Researcher: The target is the bacterial quinol monooxygenase YgiN: MTQLALIIRHQTRPGQRDQVRKVWETHLAPAVDGNPGHLAYFYCFDDTDPDAISAFQVYDSAESSQQFLQTAAYAAYLRDVEPLLTGPPQVTPLTPVWSKRPTASGDRVDVV

The starting nanobody, numbered sequentially along its chain, is: QLQLVESGGGLVQPGGSLRLSCEASGFTGPPSIFYWYRQAPGKQRELVAFIINNGITYYADSVKGRFTISRDNAKNTVYLQMNSLRPEDTAIYYCVTGGKVGGKFYHYWGKGTPVTVSS

Predicted complex (target, then binder):
């Protein structure tokens, strides 16, 4: 019904950004790829801080985000990534109010 | 001055309950996320739970079903209801959040509130 976006920002320990990406790829990339509740996911290196990562993601509902956070994959990610970070991630919840709509029928970000 | 103050810790028997509180002061609005961490003597700090300002929660497997995190945005306060306490829950409990000062983002840690679970 109501889509939810999150921006999640990780500050890695100096020089650990590539290792954090590897941990994410091991645990979360397959889980995100297989999760129909994720409408979009962009895993991004920060171009001005070489030790920062931002993930912009859109869920089809807040319930879907709650369910994803309770998965074994998410718990495994948090366990393995924590020693590589300087502190807990920054999380900003957002409501999408407009998005560019692809013409392909498989994309559903347009429903709100 | 930005600060976090935990309260509600104490000594409790196994199977008992405690409710921790953490009040955030000096922030220019409700923090987007609150975390509870704990650290037992001689062990690494571990994440217990977090709550986002839209109500989304996370619980570590070791506390799931026993602990409940909640927040009151009007009071800038986060709570941790701890039920069915076990000796392995003995730790200092810290609340954590983030905020901006001078345009830069920082993490803020409380000084901690001790919880002891023993018979």
């Amino acid at each position: 019904m109501t889509q939810l976006a999150l921006i999640i920002r990780h500050q890695t320990r100096p020089g650990q950004r590539d290792q954090v990406r590897k941990v994410w790829e091991t645990h979360l990339a397959p889980a995100v790829d297989g999760n129909p509740g994720h409408l979009a996911y962009f895993y991004c290196f920060d171009d001005t801080d070489p030790d920062a990562i931002s993930a912009f993601q859109v869920y089809d509902s807040a319930e879907s985000s709650q369910q994803f956070l309770q998965t074994a994959a998410y718990a495994a990610y948090l366990r393995d990534v924590e020693p590589l970070l300087t502190g807990p991630p920054q999380v900003t919840p957002l409501t999408p109010v407009w998005s560019k709509r692809p013409t392909a029928s498989g994309d559903r970000v347009d429903v709100v | 001055q930005l600060q976090l103050v935990e309260s509600g810790g104490g000594l409790v028997q196994p199977g008992g309950s405690l409710r921790l509180s953490c009040e955030a002061s000096g922030f220019t609005g409700p923090p987007s996320i609150f975390y509870w961490y704990r650290q037992a003597p001689g062990k690494q700090r571990e994440l217990v739970a977090f709550i986002i300002n839209n109500g989304i929660t996370y619980y570590a497997d070791s506390v799931k079903g026993r602990f409940t995190i909640s927040r009151d945005n009007a009071k800038n306060t986060v709570y941790l209801q701890m039920n069915s306490l076990r000796p392995e829950d003995t730790a200092i409990y810290y609340c954590v959040t983030g905020g901006k000062v001078g345009g830069k983002f920082y993490h803020y840690w409380g000084k901690g509130t001790p919880v002891t679970v023993s018979s």

Modeller: All the structures and binding outcomes here are computed predictions, not laboratory measurements.

Researcher: Is the F105K variant predicted to bind more or less avidly than its parent, the starting design?

Modeller: Less avidly. Phe105, in the binder's CDR3, rests against target Gln90, and with lysine there the complex has no reliable predicted arrangement. A flexible, charged chain is probably a poor substitute for the broad face of the ring. Phe105 stays.

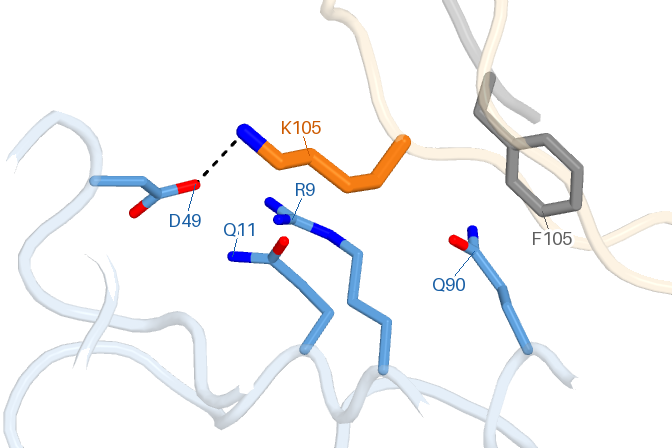
F105K is shown near target Arg9, Gln11, Asp49 and Gln90, with the old side chain gray, the new one orange and target residues blue. Only one of the repeated predictions is pictured each time, with dashes for its possible hydrogen bonds; some don't hold up in repeat predictions, and the text doesn't count them.

Researcher: Would F50L bind any differently from the parent?

Modeller: Yes, far more weakly, by prediction. Phe50 in CDR2 lies against Leu69 on a target helix, and the leucine variant cannot be placed with confidence. Leucine is also hydrophobic, so the ring's size or flat shape seems to matter. Phe50 is kept.

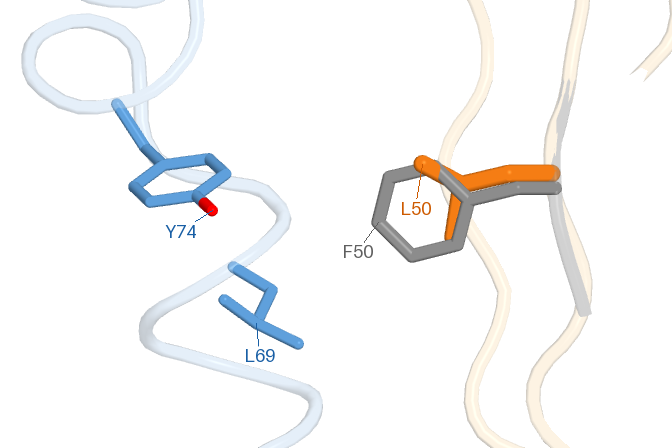
F50L is shown with target Leu69 and Tyr74.

Researcher: Does S32R improve predicted binding, or is it a liability?

Modeller: Neither; it's about neutral. Ser32 in CDR1 hydrogen-bonds to the backbone of target Val91. Arginine instead bonds to target Thr92 and lies along Thr92 and Pro93, while binder Lys64 gains a hydrogen bond to the backbone of target Gln70. The exchange appears to even out, and the parent is unchanged.

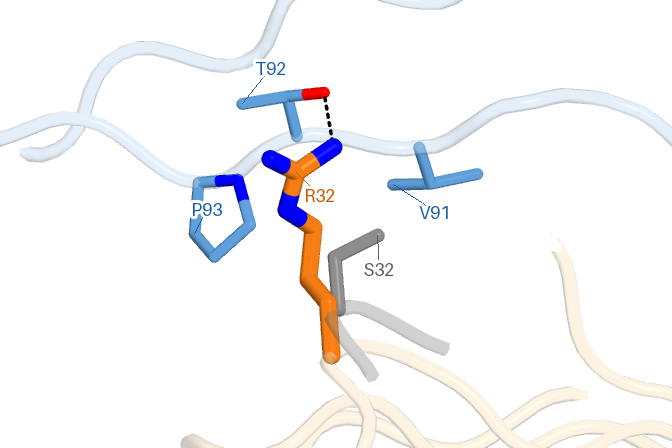
S32R is shown with target Val91, Thr92 and Pro93.

Researcher: Can Y35I be regarded as beneficial for engaging the target?

Modeller: No, it is predicted to be inconsequential. Tyr35 in CDR1 covers target Pro88 and Pro89 and hydrogen-bonds to the Pro89 backbone; isoleucine keeps only the Pro88 contact. Binder Ser32, Ile33 and Tyr37 gain packing against target Val91, Pro89 and Glu82, respectively, while Tyr37 leaves Pro88 and binder Ile52 leaves target Pro93. That rearrangement may compensate for the missing ring. Tyr35 stays.

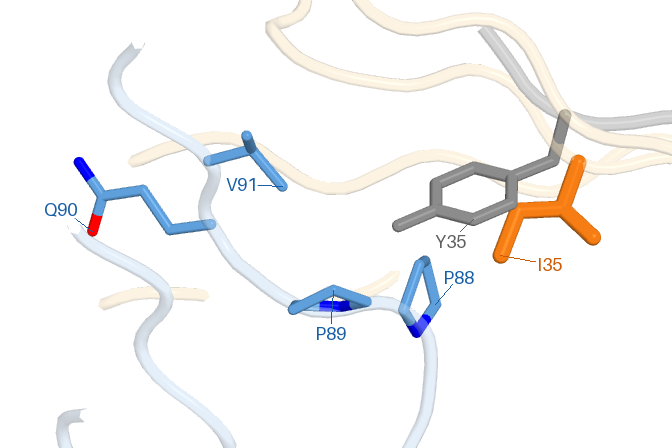
Y35I is shown with target Pro88, Pro89, Gln90 and Val91.

Researcher: Is Y35W expected to bind less or more avidly than the parent?

Modeller: About equally avidly. Tryptophan still covers target Pro88 and Pro89, though it lacks the backbone hydrogen bond. Aromatic faces pair well with proline rings, and the larger surface may offset the lost bond. The change is not carried forward.

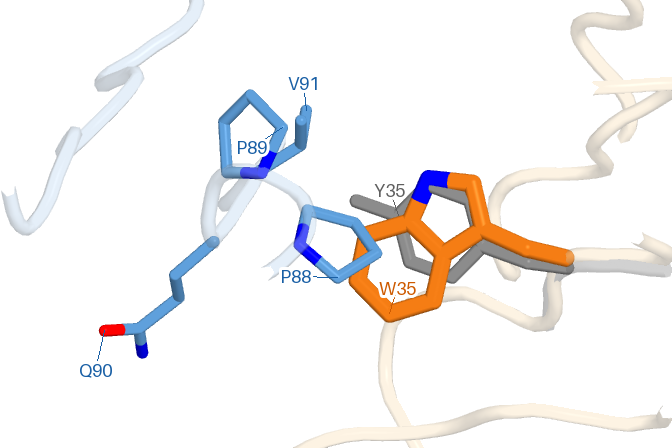
Y35W is shown beside the target stretch from Pro88 to Val91.

Researcher: Would T57Q make any difference to binding?

Modeller: Essentially none is predicted. Thr57 in CDR2 hydrogen-bonds to target Gln66 through both its backbone and its side chain. Glutamine preserves only the backbone bond, which suggests that the side-chain bond adds little. The parent keeps Thr57.

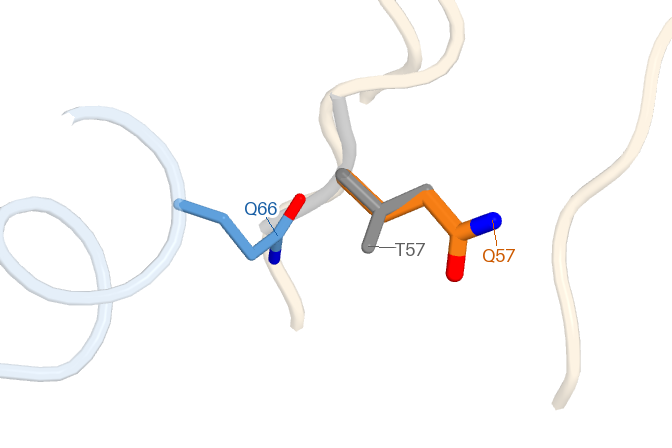
T57Q is shown with target Gln66.

Researcher: Is I52Y an improvement or a liability?

Modeller: It improves predicted binding and becomes the parent. Ile52 in CDR2 touches target Val91 and Pro93; tyrosine keeps both and also reaches Leu6 on a target strand. Elsewhere, binder Ile56 gains contact with target Ala62, and binder Thr57 loses its side-chain bond to target Gln66. The larger ring plausibly covers this hydrophobic patch more fully.

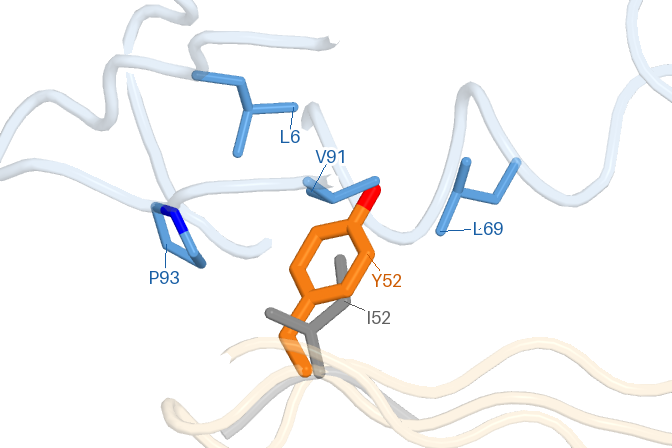
I52Y is shown with target Leu6, Leu69, Val91 and Pro93.

Researcher: Can F105G be considered beneficial on this parent?

Modeller: No, it is predicted to be highly detrimental. Glycine removes the side chain that meets target Gln90, and no dependable binding geometry emerges. As with lysine, loss of the aromatic surface is a likely cause, and glycine may also loosen CDR3. Phe105 remains.

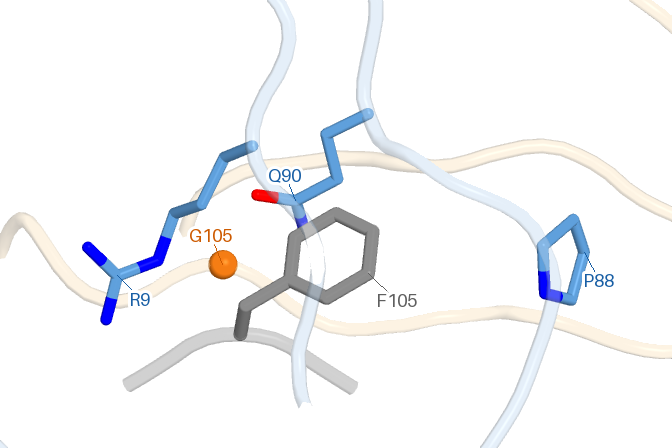
F105G is shown with target Arg9, Pro88 and Gln90.

Researcher: Does Y58M bind less or more avidly in the predictions?

Modeller: Far less avidly than the parent. Tyr58 in CDR2 sits against Tyr74 and Leu78 on a helical part of the target. With methionine, the binder's placement becomes uncertain. A slender, flexible chain presumably cannot reproduce the fit of a rigid ring against those residues. Tyr58 is retained.

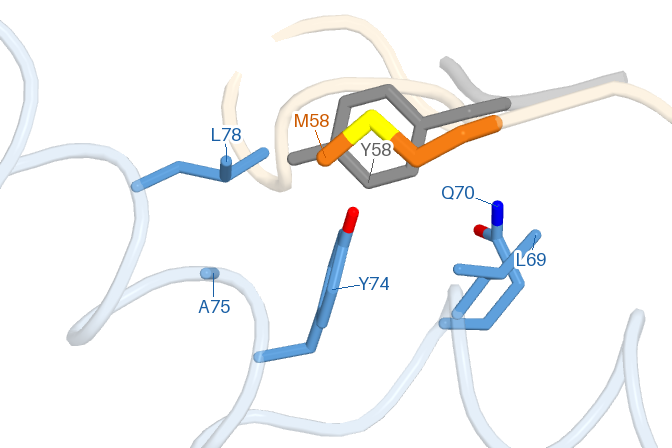
Y58M is shown with target Leu69, Gln70, Tyr74, Ala75 and Leu78.

Researcher: Would S32A leave the nanobody binding any differently?

Modeller: No, predicted binding is about the same. Alanine gives up the serine's hydrogen bond to the target Val91 backbone and only grazes Val91 and Pro93. Binder Thr57 regains its side-chain bond to target Gln66, while binder Asn54 and Val96 lose touch with target Pro93 and Pro88, respectively. The serine hydroxyl looks dispensable, but the parent stands.

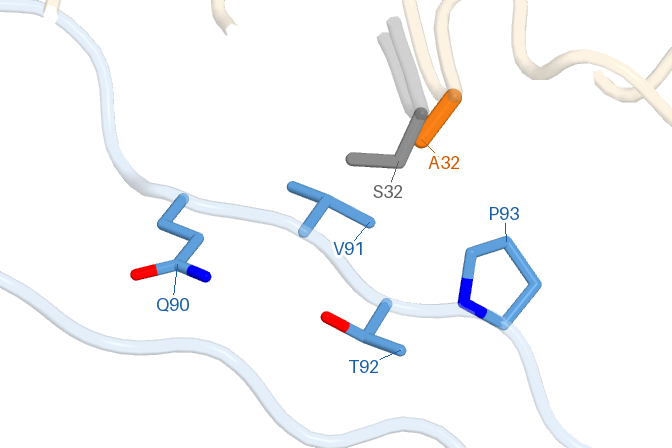
S32A is shown beside the target stretch from Gln90 to Pro93.

Researcher: Does I33K help binding, or is it a liability?

Modeller: It's a large predicted liability. Ile33 in CDR1 leans on target Val91, and the lysine variant yields no trustworthy complex. Putting a charge against that nonpolar side chain probably costs hydration with little in return. Ile33 stays.

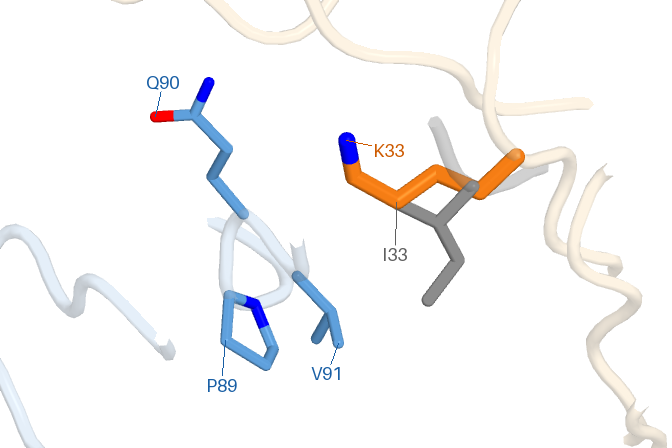
I33K is shown with target Pro89, Gln90 and Val91.

Researcher: Is Y35R beneficial for engagement of the target?

Modeller: No, it is strongly detrimental as modelled. In this parent, Tyr35 contacts target Pro88 and hydrogen-bonds to the Pro89 backbone; with arginine, the binding arrangement is unresolved. Isoleucine and tryptophan are tolerated in the starting design, so the trouble may be a charged group where a largely nonpolar surface is needed. Tyr35 is kept.

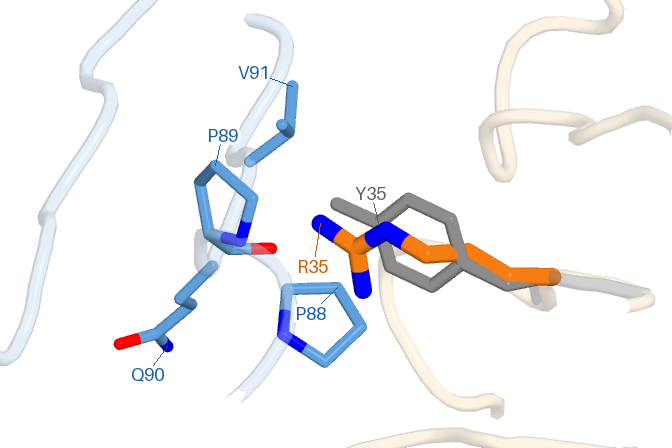
Y35R is laid onto the parent's pose, beside target Pro88, Pro89, Gln90 and Val91.

Researcher: Should we expect G98P to bind less or more avidly than the parent?

Modeller: Far more avidly, according to the prediction. Gly98 in CDR3 has no consistent contact with the target, whereas proline settles against target Gln90. Binder Lys64 loses a hydrogen bond to target Gln70. Besides adding contact surface, proline restricts the backbone and may hold the loop in a suitable shape, though the two effects cannot be separated here. The parent now carries I52Y+G98P.

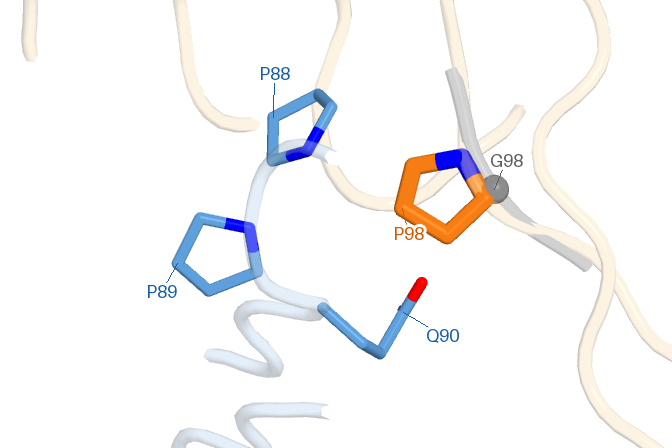
G98P is shown with target Pro88, Pro89 and Gln90.

Researcher: Would I56L bind any differently from that parent?

Modeller: Yes, it is predicted to bind far more weakly. Ile56 in CDR2 fits against Ala62 and Gln66 on a target helix. Leucine retains only Ala62, and binder Phe50 also loses contact with target Tyr74. The two side chains are the same size but branch at different points, so shape is the likely issue. Ile56 remains.

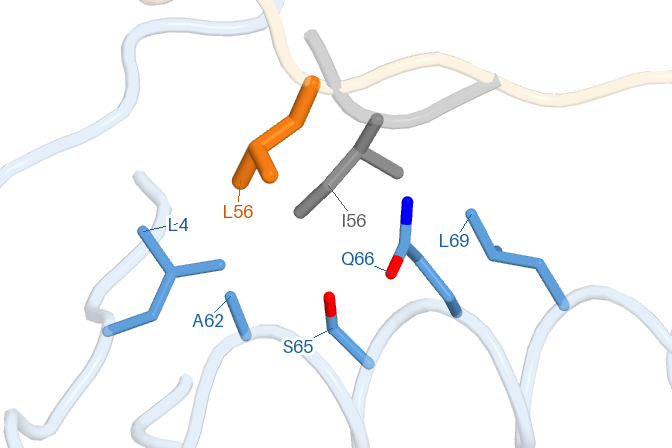
I56L is shown with target Leu4, Ala62, Ser65, Gln66 and Leu69.

Researcher: Does N53T improve binding or hinder it?

Modeller: Neither; it's predicted to be roughly neutral. Asn53 in CDR2 touches target Pro93, and threonine does likewise. Either small polar side chain seems adequate for this contact, and the parent keeps Asn53.

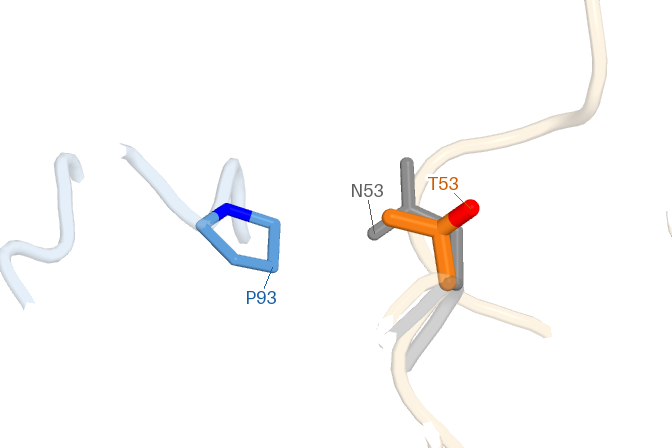
N53T is shown with target Pro93.

Researcher: Can Y35F be regarded as beneficial?

Modeller: No, it is detrimental to predicted binding. Phenylalanine still covers target Pro88 and Pro89, but has no hydroxyl to bond with the Pro89 backbone. That points to a useful hydrogen bond in this parent. Isoleucine and tryptophan lose it without an evident penalty in the starting design, perhaps because their altered packing compensates or because the surrounding interface differs. Tyr35 stays.

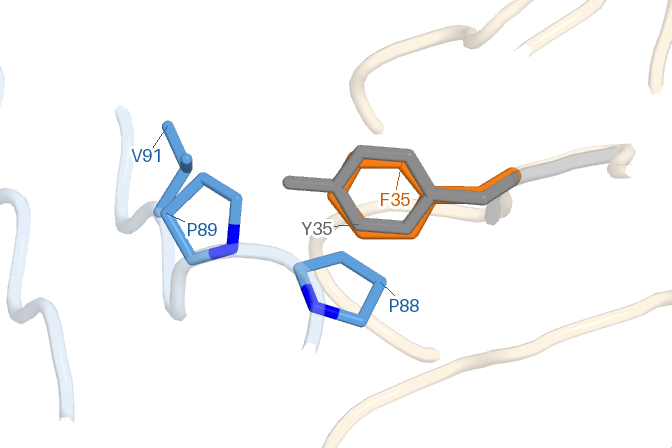
Y35F is shown with target Pro88, Pro89 and Val91.

Researcher: Is I33S predicted to bind less or more avidly than the parent?

Modeller: Much less avidly. Where isoleucine rests against target Val91, serine merely brushes Pro89 and Val91, and neighbouring binder Ser32 loses a hydrogen bond to target Gln90. Together with the lysine result, this suggests that the position needs hydrophobic bulk. Ile33 is retained.

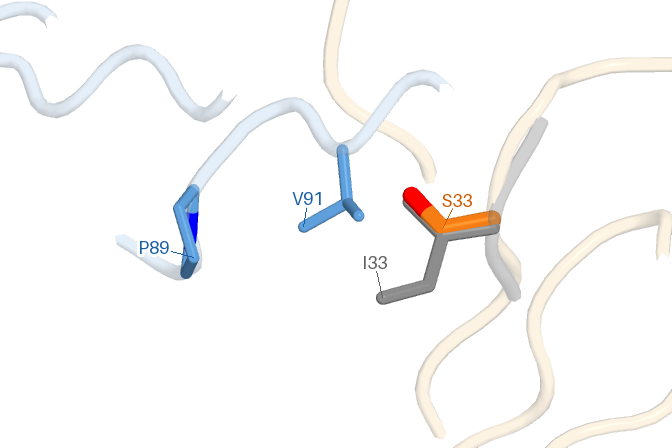
I33S is shown with target Pro89 and Val91.

Researcher: Would Y35N alter how strongly the nanobody binds?

Modeller: Yes, computed binding is far weaker. Tyr35 lies over target Pro88 and Pro89 and bonds to the Pro89 backbone, while the asparagine variant has no convincing position on the target. Asparagine can form hydrogen bonds, but is probably too short and polar to replace the ring against the prolines. The parent is unchanged.

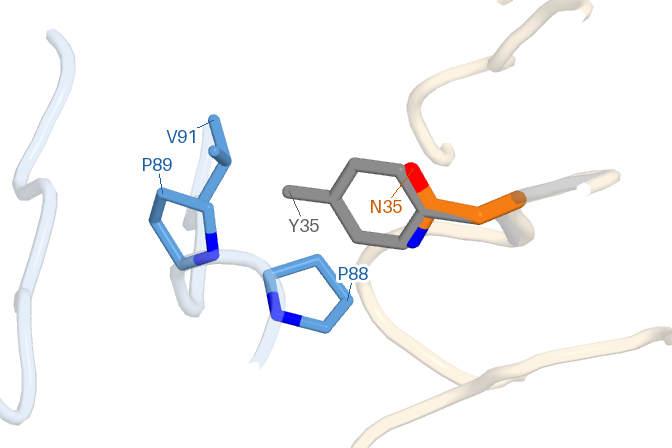
Y35N is laid onto the parent's pose, beside target Pro88, Pro89 and Val91.

Researcher: Which design comes out best overall?

Modeller: The I52Y+G98P variant, which has a confidently modelled interface and is predicted to bind far better than the start. Its sequence is: QLQLVESGGGLVQPGGSLRLSCEASGFTGPPSIFYWYRQAPGKQRELVAFIYNNGITYYADSVKGRFTISRDNAKNTVYLQMNSLRPEDTAIYYCVTPGKVGGKFYHYWGKGTPVTVSS

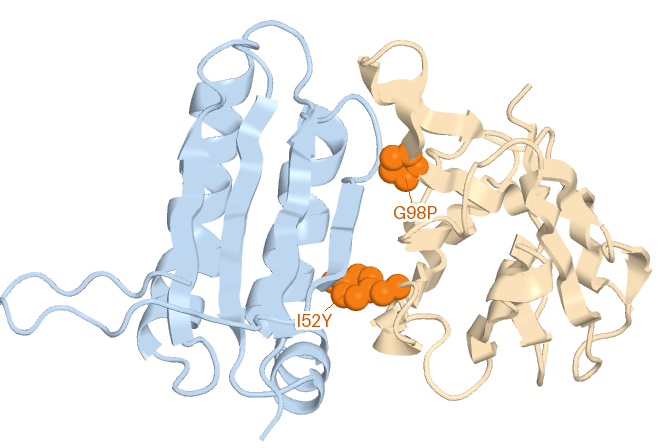
The whole final complex is shown with the target pale blue, the binder pale orange and the I52Y+G98P side chains as orange spheres.

Researcher: What does this target want from a binder?

Modeller: The predictions favor close-fitting aromatic and nonpolar side chains over two target surfaces. Along the loop and strand from Pro88 to Pro93, they favor binder Tyr35, with its ring on Pro88 and Pro89 and its hydroxyl bonded to the backbone, and hydrophobic Ile33 against target Val91. Binder Tyr52 extends the coverage to target Leu6, while in CDR3 a rigid Pro98 and an aromatic Phe105 meet target Gln90. Binder Tyr37, Val96 and His107 also contact target Pro88, but their importance is untested.

On the target's helices, the predictions favor the binder's aromatic Phe50 and Tyr58 over the patch formed by Leu69, Tyr74 and Leu78, and its beta-branched Ile56 against target Ala62 and Gln66.

Binder positions 32, 53 and 57 tolerate the substitutions tried, without gaining from them. The predictions argue against positively charged or small polar side chains at 33 and 35, and against removing the rings at 50, 58 and 105. Even conservative changes deserve caution, since both I56L and Y35F weaken predicted binding.